Design review: a minibinder for a Sporomusaceae sigma-70 region 4 protein

The target was a sigma-70 region 4 type 2 sequence from Sporomusaceae. Its site was mostly helical, with aromatic, small and charged side chains facing a 68-residue minibinder.

Target sequence: MITVRETKFDEYQYEEIANAIKQYQQVRSSLEYITTRLDRIGKTGARTAKEDLLCILVDIDQGIKCLTPRQKKVIVLLTQGYQYEEISAILGISSATAASHACQAFTRLTDYLNQRSKSIH

Starting binder: PRESYDEFMWRFAIAIARSGLASLPASEDDDDDDSEATRQIAKAFAEAEAAYRNDPEEAEAIIRRFVS

Computed backbone of the complex, before any changes:
């Protein structure tokens, strides 16, 4: 579950990035529907947690390009809905090693997004 | 019902991140399954995973060590 941020403080937390990745396909599948509704309505009165998540996912797509090849492989599989046990089997590594790569990747993504946020506001 | 394996591993990853263990400098050399950073963090996950499978109370104790 993604917490809505209403402050102007742009510091992302690890758990926000990790949750966005975990829900990636669910949110990306809704993107086409949400985009169509926004075009027809023009704007919404208040943001939903899904709309805030979509903004984070756009930034995450750019940040993924900065991951190591191993980290990217693990993150991409997570975005596709695979669980650590499945990722372990696919990559031929332990679940703990897959989780380690994911944890490092989420930390790097969080740092990347916070660095960008300071530059842009 | 007890949280799933996936939910536990997510929650433990958050604890690891907050402890600073995953804040080791990233480099292209960290792209190896056997890198020092990957091994240190994987050891923590393996310990927590084993506790989750065998003793839920021990699993919670492990998480509390990283959260405090």
């Amino acid at each position: 579950m993604i917490t809505v941020r209403e402050t102007k403080f742009d510091e992302y937390q690890y758990e926000e990035i990790a949750n966005a990745i975990k829900q990636y396909q669910q949110v990306r599948s809704s993107l086409e529907y949400i985009t169509t509704r926004l075009d027809r309505i023009g704007k919404t009165g208040a943001r939903t947690a899904k709309e805030d998540l979509l903004c984070i996912l756009v930034d995450i797509d750019q940040g993924i390009k900065c991951l190591t090849p191993r980290q990217k492989k693990v993150i991409v599989l997570l975005t596709q809905g695979y669980q650590y046990e499945e990722i372990s089997a696919i990559l031929g590594i332990s679940s703990a090693t897959a989780a380690s790569h994911a944890c490092q990747a989420f930390t790097r993504l969080t740092d990347y997004l916070n660095q960008r946020s300071k530059s842009i506001h | 019902p007890r949280e799933s394996y996936d939910e536990f591993m997510w929650r433990f990853a958050i604890a690891i991140a907050r402890s600073g263990l995953a804040s080791l400098p990233a480099s292209e050399d960290d792209d190896d399954d056997d890198s020092e950073a990957t091994r240190q963090i994987a050891k923590a996950f393996a310990e927590a995973e084993a506790a989750y499978r065998n003793d839920p109370e021990e699993a919670e104790a492990i998480i509390r060590r990283f959260v405090s």

Initially, binder helix 1 lay against target Y14, E15, K22 and Y84, and helix 2 against target A96 to Q104. The connecting loop reached target T68 and R70. All structures and binding effects here were computed, and none was measured. The starting binder served as the first running best, and mutations were carried forward only where stated.

1. The first mutation was I to L at position 16, where the helix 1 isoleucine rested against target C103. Predicted binding was essentially unchanged. Leucine only grazed C103, suggesting that a snug fit here was not essential.

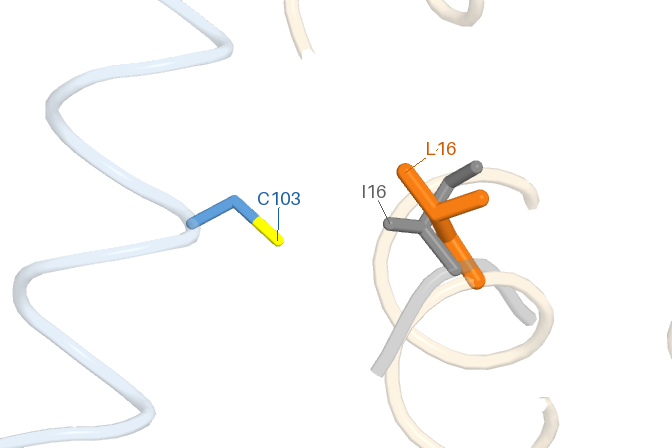
I to L at position 16 beside target C103, with the old side chain gray, the new one orange and the target blue. Only one of the repeated predictions is pictured each time, with dashes for its possible hydrogen bonds; the description keeps to bonds found in a majority of the models.

2. This mutant combined M to F at position 9, A to R at 13, A to L at 22 and A to F at 37. The methionine had contacted target Y84, while the alanines skimmed target Y14/C103, C103/T107 and S100/Q104, respectively. It was predicted to be a far weaker binder than the running best. No reliable pose emerged, possibly because the larger side chains crowded the interface.

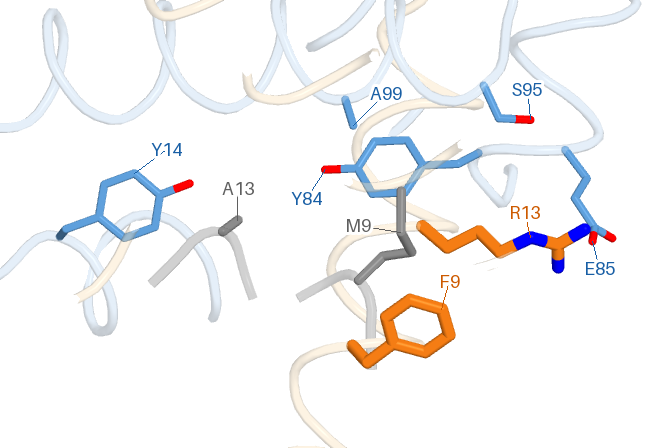
A to R at position 13 and M to F at 9, overlaid on the earlier pose near target Y14, Y84 and A99.

3. Binder I16, against target C103, was varied again with I to M at position 16. Computationally, the mutant bound comparably to the running best. Methionine kept the contact, so the position appeared to accept several similarly sized hydrophobic residues.

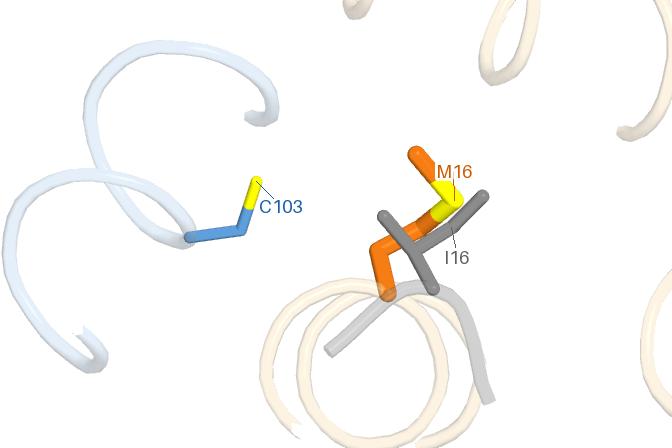
I to M at position 16 beside target C103.

4. The mutations were D to Q at position 33, I to K at 41, A to V at 46 and E to K at 49. Binder D33 had formed a salt bridge with target R70 and a hydrogen bond with H101. The isoleucine had met target S100 and Q104, and the other two had brushed target A96. Predicted binding fell sharply, and the binder could not be placed confidently. Losing an acid beside R70 may have contributed, though no mutation was isolated.

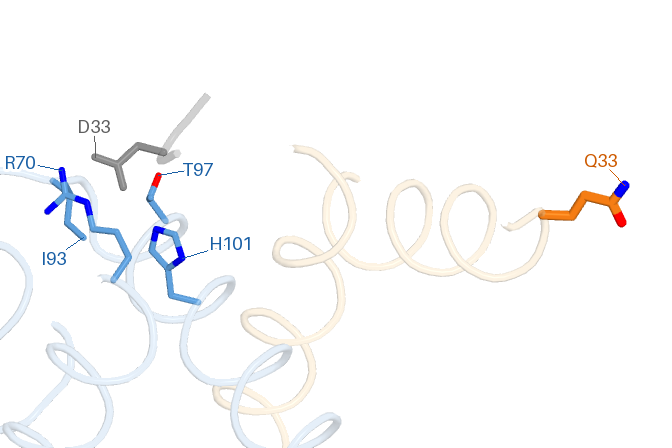
D to Q at position 33, overlaid on the earlier pose near target R70, T97 and H101.

5. A to L at position 42 replaced a helix 2 alanine that sat against target A96. The mutant was modelled as much the weaker binder. It had no dependable pose, perhaps because a bulky nonpolar group fitted poorly so close to the target helix.

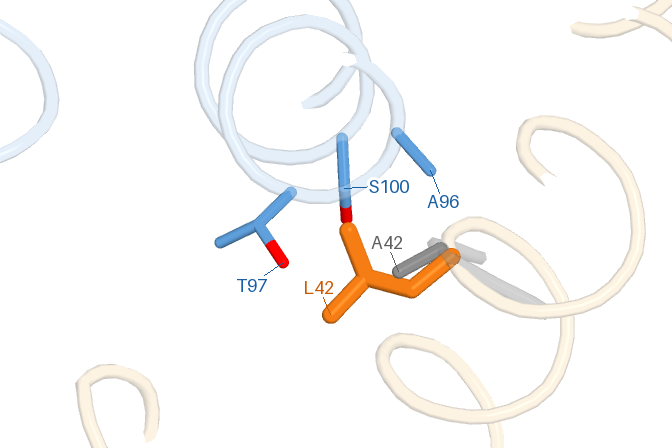
A to L at position 42, overlaid on the earlier pose near target A96, T97 and S100.

6. I to V at position 14 shortened a helix 1 side chain touching target Y14 and E15. Computed binding was comparable to the running best. Valine kept only the E15 contact, but binder R18 now met target Y14, which may have compensated.

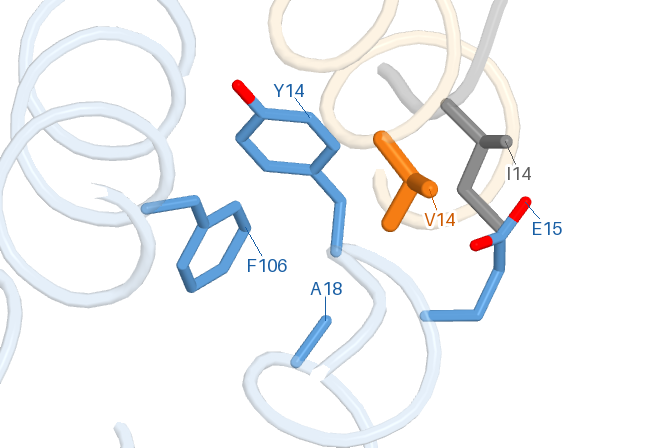
I to V at position 14 among target Y14, E15, A18 and F106.

7. F to Q at position 45 replaced a helix 2 ring lying across target A96, A99, S100 and C103. Predicted binding was greatly reduced. Glutamine reached only the alanines. These small target residues probably formed a shallow patch best covered by a broad nonpolar ring.

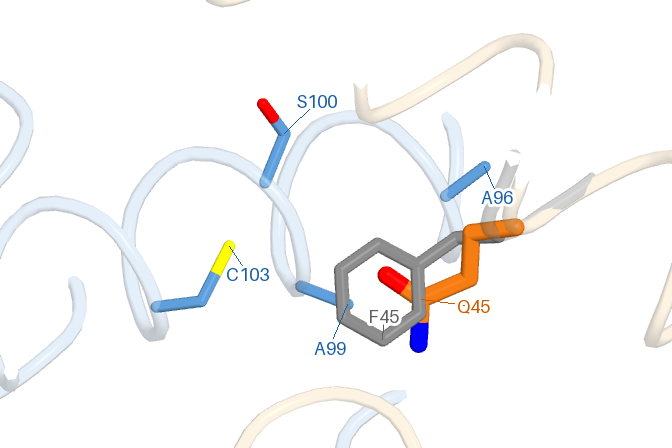
F to Q at position 45 against target A96, A99, S100 and C103.

8. W to D at position 10 replaced a helix 1 tryptophan that contacted target K22, Y84 and F106. The mutant was predicted to be the stronger binder and became the running best. Aspartate made a salt bridge with K22 and a hydrogen bond with Y84. Pairing with the lysine's charge and the tyrosine's hydroxyl apparently outweighed the lost aromatic packing.

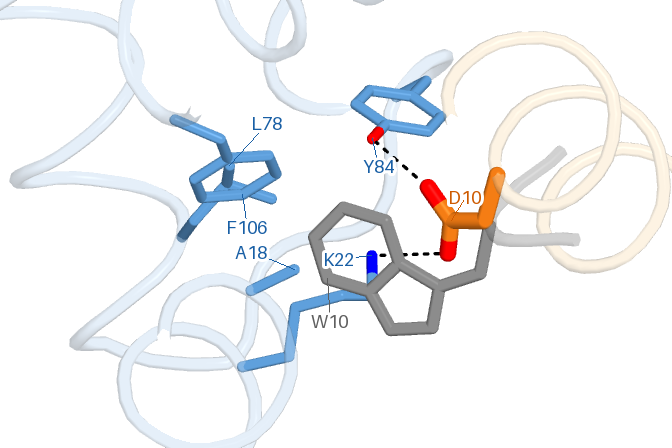
W to D at position 10 among target K22, Y84 and F106.

9. F to Y at position 45 added a hydroxyl to the ring covering target A96, A99, S100 and C103. Computationally, the mutant bound far less favorably than the running best. The ring left A96, the pose shifted, and binder D6 lost its hydrogen bond to the target Y84 backbone. As with glutamine, a polar group seemed ill-suited to this patch.

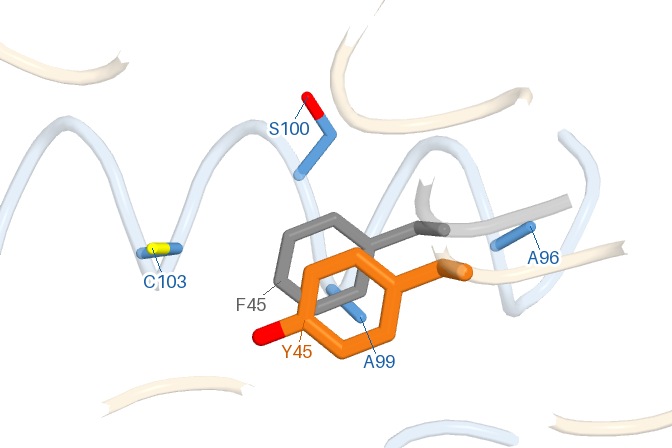
F to Y at position 45 against target A96, A99, S100 and C103.

10. This mutant carried D to W at position 6, A to S at 17 and F to Q at 45. The old residues had contacted target Q83/Y84, Y14 and the patch around A99, respectively. Predicted binding dropped steeply. In a shifted pose, the tryptophan found no stable partner, while serine hydrogen-bonded to target T107 and glutamine to the target S100 backbone. The glutamine, already costly alone, may have been enough to explain the drop.

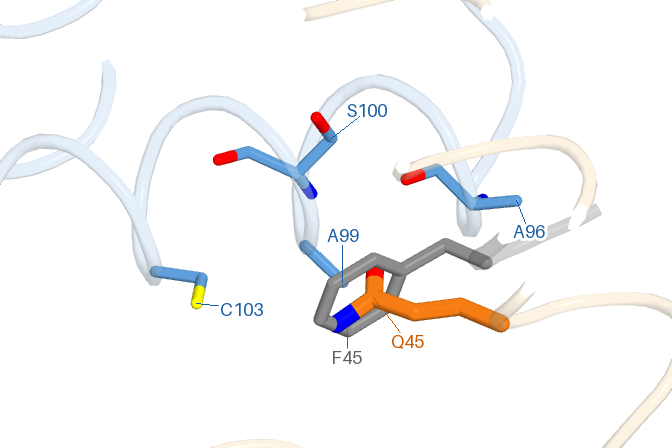
F to Q at position 45 with target A96, A99, S100 and C103.

11. D to N at position 32 neutralized a loop residue resting on target T68. The mutant was predicted to be neither stronger nor weaker. Asparagine made no lasting contact, suggesting that the original one had contributed little.

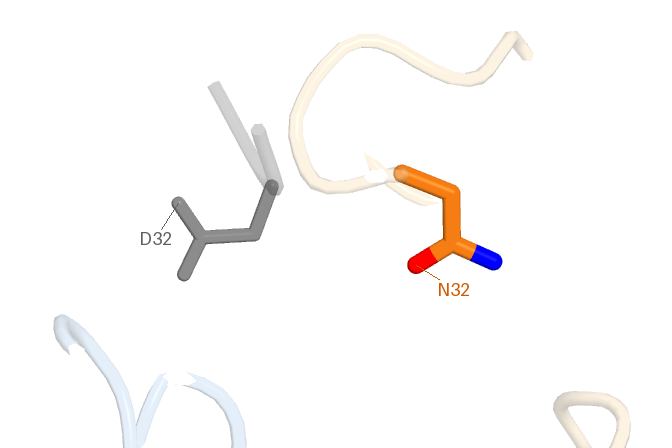
D to N at position 32, with the old binder overlaid on the new pose and no target residue near enough to draw.

12. The mutations were A to M at positions 17 and 22, A to Q at 46 and E to M at 49. The alanines had touched target Y14, T107 and, faintly, A96, while the glutamate had hydrogen-bonded to the target A96 backbone. Computed binding was far poorer than for the running best. The methionines met target Y14, C103/Q104 and S95/A96, respectively, and glutamine stayed peripheral. Binder D6 lost target Y84 and binder M9 lost target A96, so the combined bulk may have unseated helix 1.

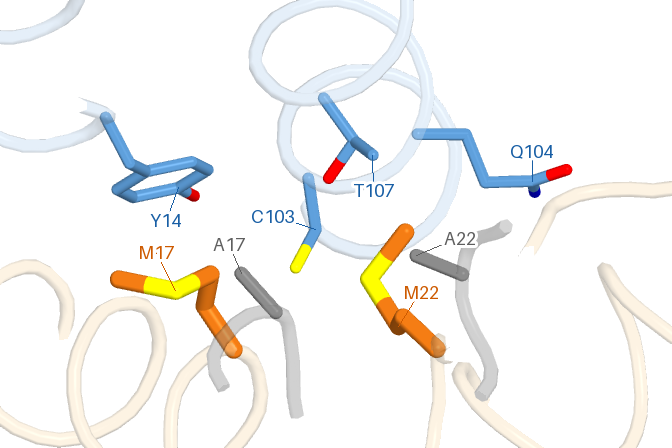
A to M at positions 17 and 22 near target Y14, C103, Q104 and T107.

13. This mutant joined A to P at position 17, I to T at 41, A to Q at 42 and E to V at 49. The old residues had met target Y14, Q104, S100 (lightly) and A96, respectively. Predicted binding was greatly reduced, with no trustworthy pose. Proline might have disrupted helix 1, but its effect could not be separated from the others.

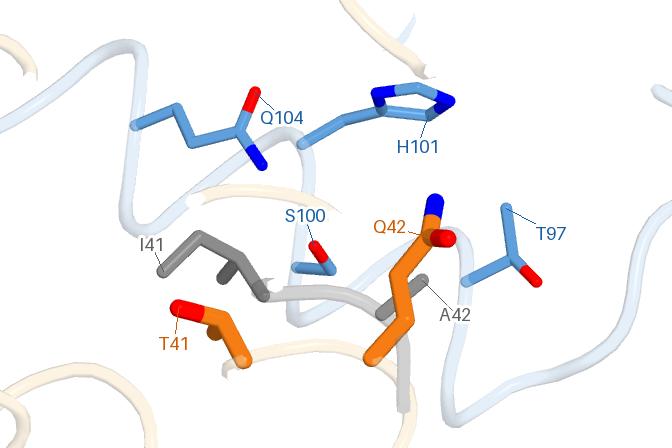
A to Q at position 42 and I to T at 41 near target T97, S100, H101 and Q104.

14. The mutations were Y to L at position 5, A to D at 42 and E to A at 49. Tyrosine had contacted target Y84 and S95 and, like the glutamate, hydrogen-bonded to the target A96 backbone. Alanine had grazed target S100. The mutant was modelled as the stronger binder, and all three mutations were kept. Binder L5 and A49 made little contact, but binder D42 hydrogen-bonded to target S100 and Q104, and binder D33 gained hydrogen bonds to target T68 and R70. A short polar group plausibly suited position 42 where leucine had not, although aspartate was never tested alone.

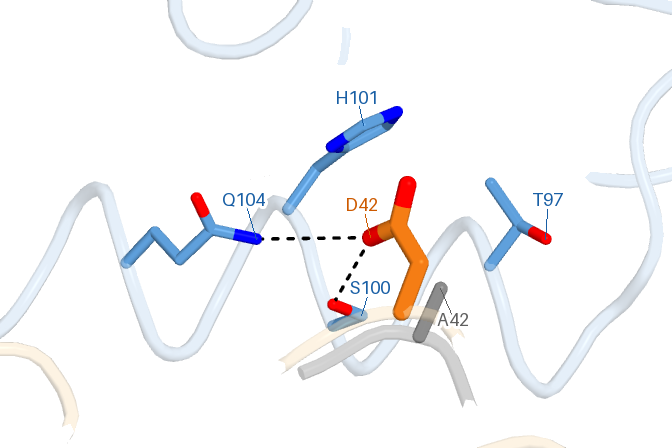
A to D at position 42 near target T97, S100, H101 and Q104.

15. S to R at position 23 lengthened a loop residue that skimmed target T107 and D111. Computationally, the mutant bound about as well as the running best. Arginine formed a salt bridge with D111, and binder D33 regained one with target R70. The cost of desolvating these charges may have offset their attraction.

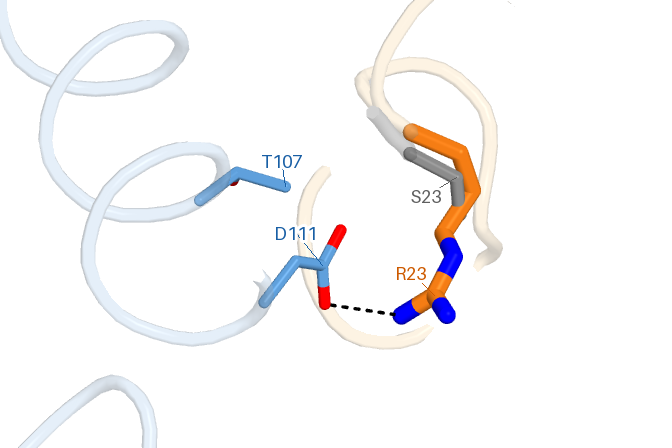
S to R at position 23 beside target T107 and D111.

16. This mutant combined D to W at position 10, S to D at 23, D to Y at 33 and I to Y at 41. The old residues had engaged target K22/Y84, T107/D111 (lightly), T68/R70 and Q104, respectively. Predicted binding fell heavily, and no pose was reliable. The starting binder had accommodated tryptophan, so other mutations probably contributed, perhaps through lost loop hydrogen bonds or repulsion from target D111.

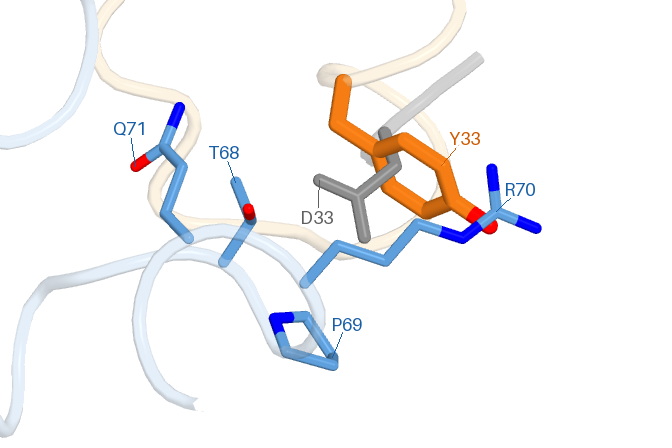
D to Y at position 33, overlaid on the earlier pose near target T68, P69, R70 and Q71.

17. The loop received S to R at position 23, L to Q at 24, A to L at 26 and D to P at 31. Serine had brushed target T107/D111 and aspartate target T68/R108, while the other two had no consistent partner. The mutant was predicted to be the stronger binder and became the running best. Arginine paired with target D111, leucine lay against target R108, D111 and Q115, and proline met target T68 and R108. Glutamine made only glancing contact, and binder D33 again bridged to target R70. Since arginine alone had made little difference, added packing or a stiffer loop probably mattered.

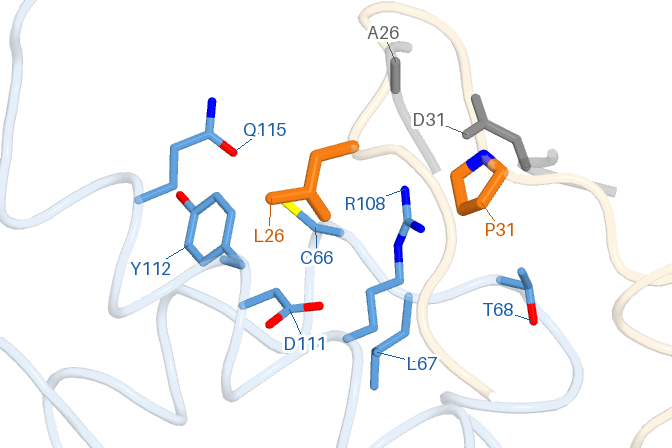
D to P at position 31 and A to L at 26 near target T68, R108, D111 and Q115.

18. I to V at position 14 was repeated on the new running best, where isoleucine still touched target Y14 and E15. Computed binding was comparable. Valine kept both contacts, again suggesting that the extra carbon was dispensable.

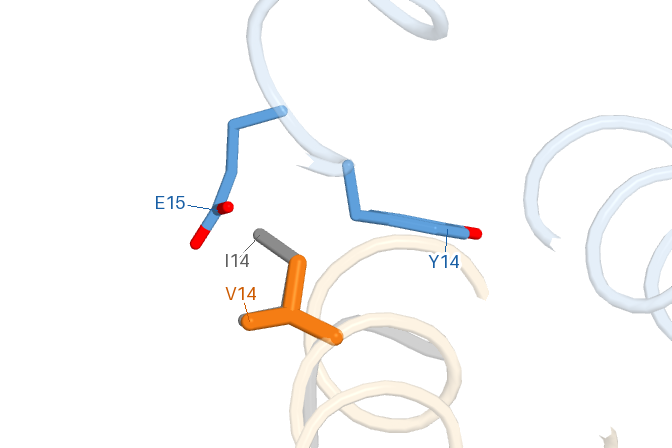
I to V at position 14 beside target Y14 and E15.

19. A to E at position 49 restored glutamate where alanine scarcely reached target A96. Predicted binding was about the same. The hydrogen bond to the A96 backbone returned without evident benefit, implying that mutant 14 owed its gain mainly to position 5, position 42 or both.

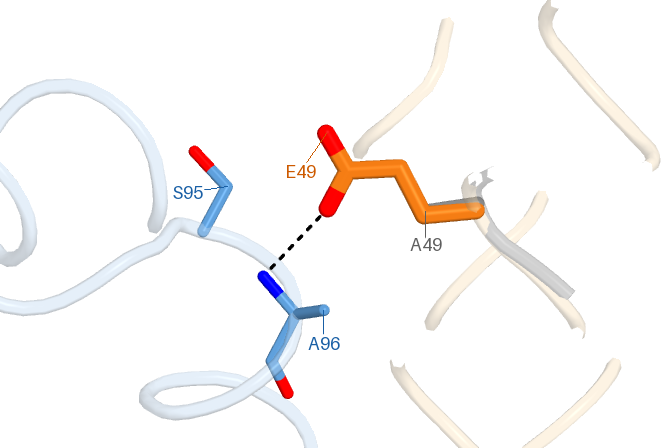
A to E at position 49 beside target S95 and A96.

Mutant 17 was the best overall, with a confidently modelled interface and far better predicted binding than the start. It carried D10 from mutant 8, L5, D42 and A49 from mutant 14, and its own R23, Q24, L26 and P31.

Final binder: PRESLDEFMDRFAIAIARSGLARQPLSEDDPDDDSEATRQIDKAFAEAAAAYRNDPEEAEAIIRRFVS

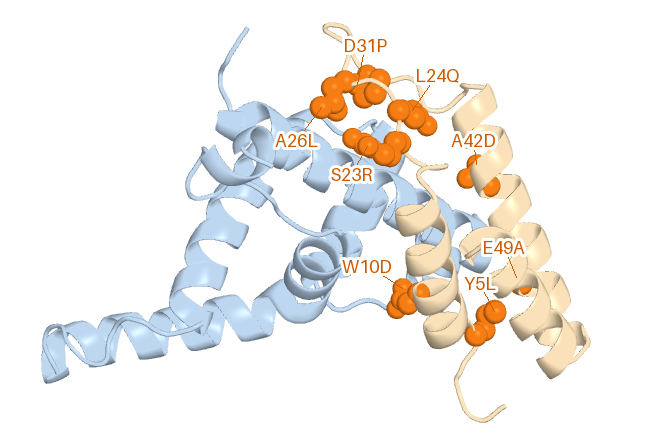
The final complex, with the target pale blue, the binder pale orange and side chains that differ from the start as orange spheres.

On helix 2, the predictions favored a nonpolar ring, binder F45, over target A96, A99, S100 and C103. On helix 1, they favored a short acid, binder D10, against target K22 and Y84. Both preferences rested on single mutations. Grouped mutations supported binder D42 beside target S100 and Q104, and a loop with R23, L26 and P31 along target T68, R108, D111 and Q115. The final model also paired binder D33 and D34 with target R70, binder R18 with target E15, and binder D6 and M9 with target Y84. Binder positions 14, 16, 32 and 49 tolerated the single substitutions tried.

The predictions most clearly disfavored polar groups at binder position 45 and leucine at 42. With less certainty, they argued against enlarging several helix alanines at the interface together, placing proline in helix 1, or replacing binder D33 and I41.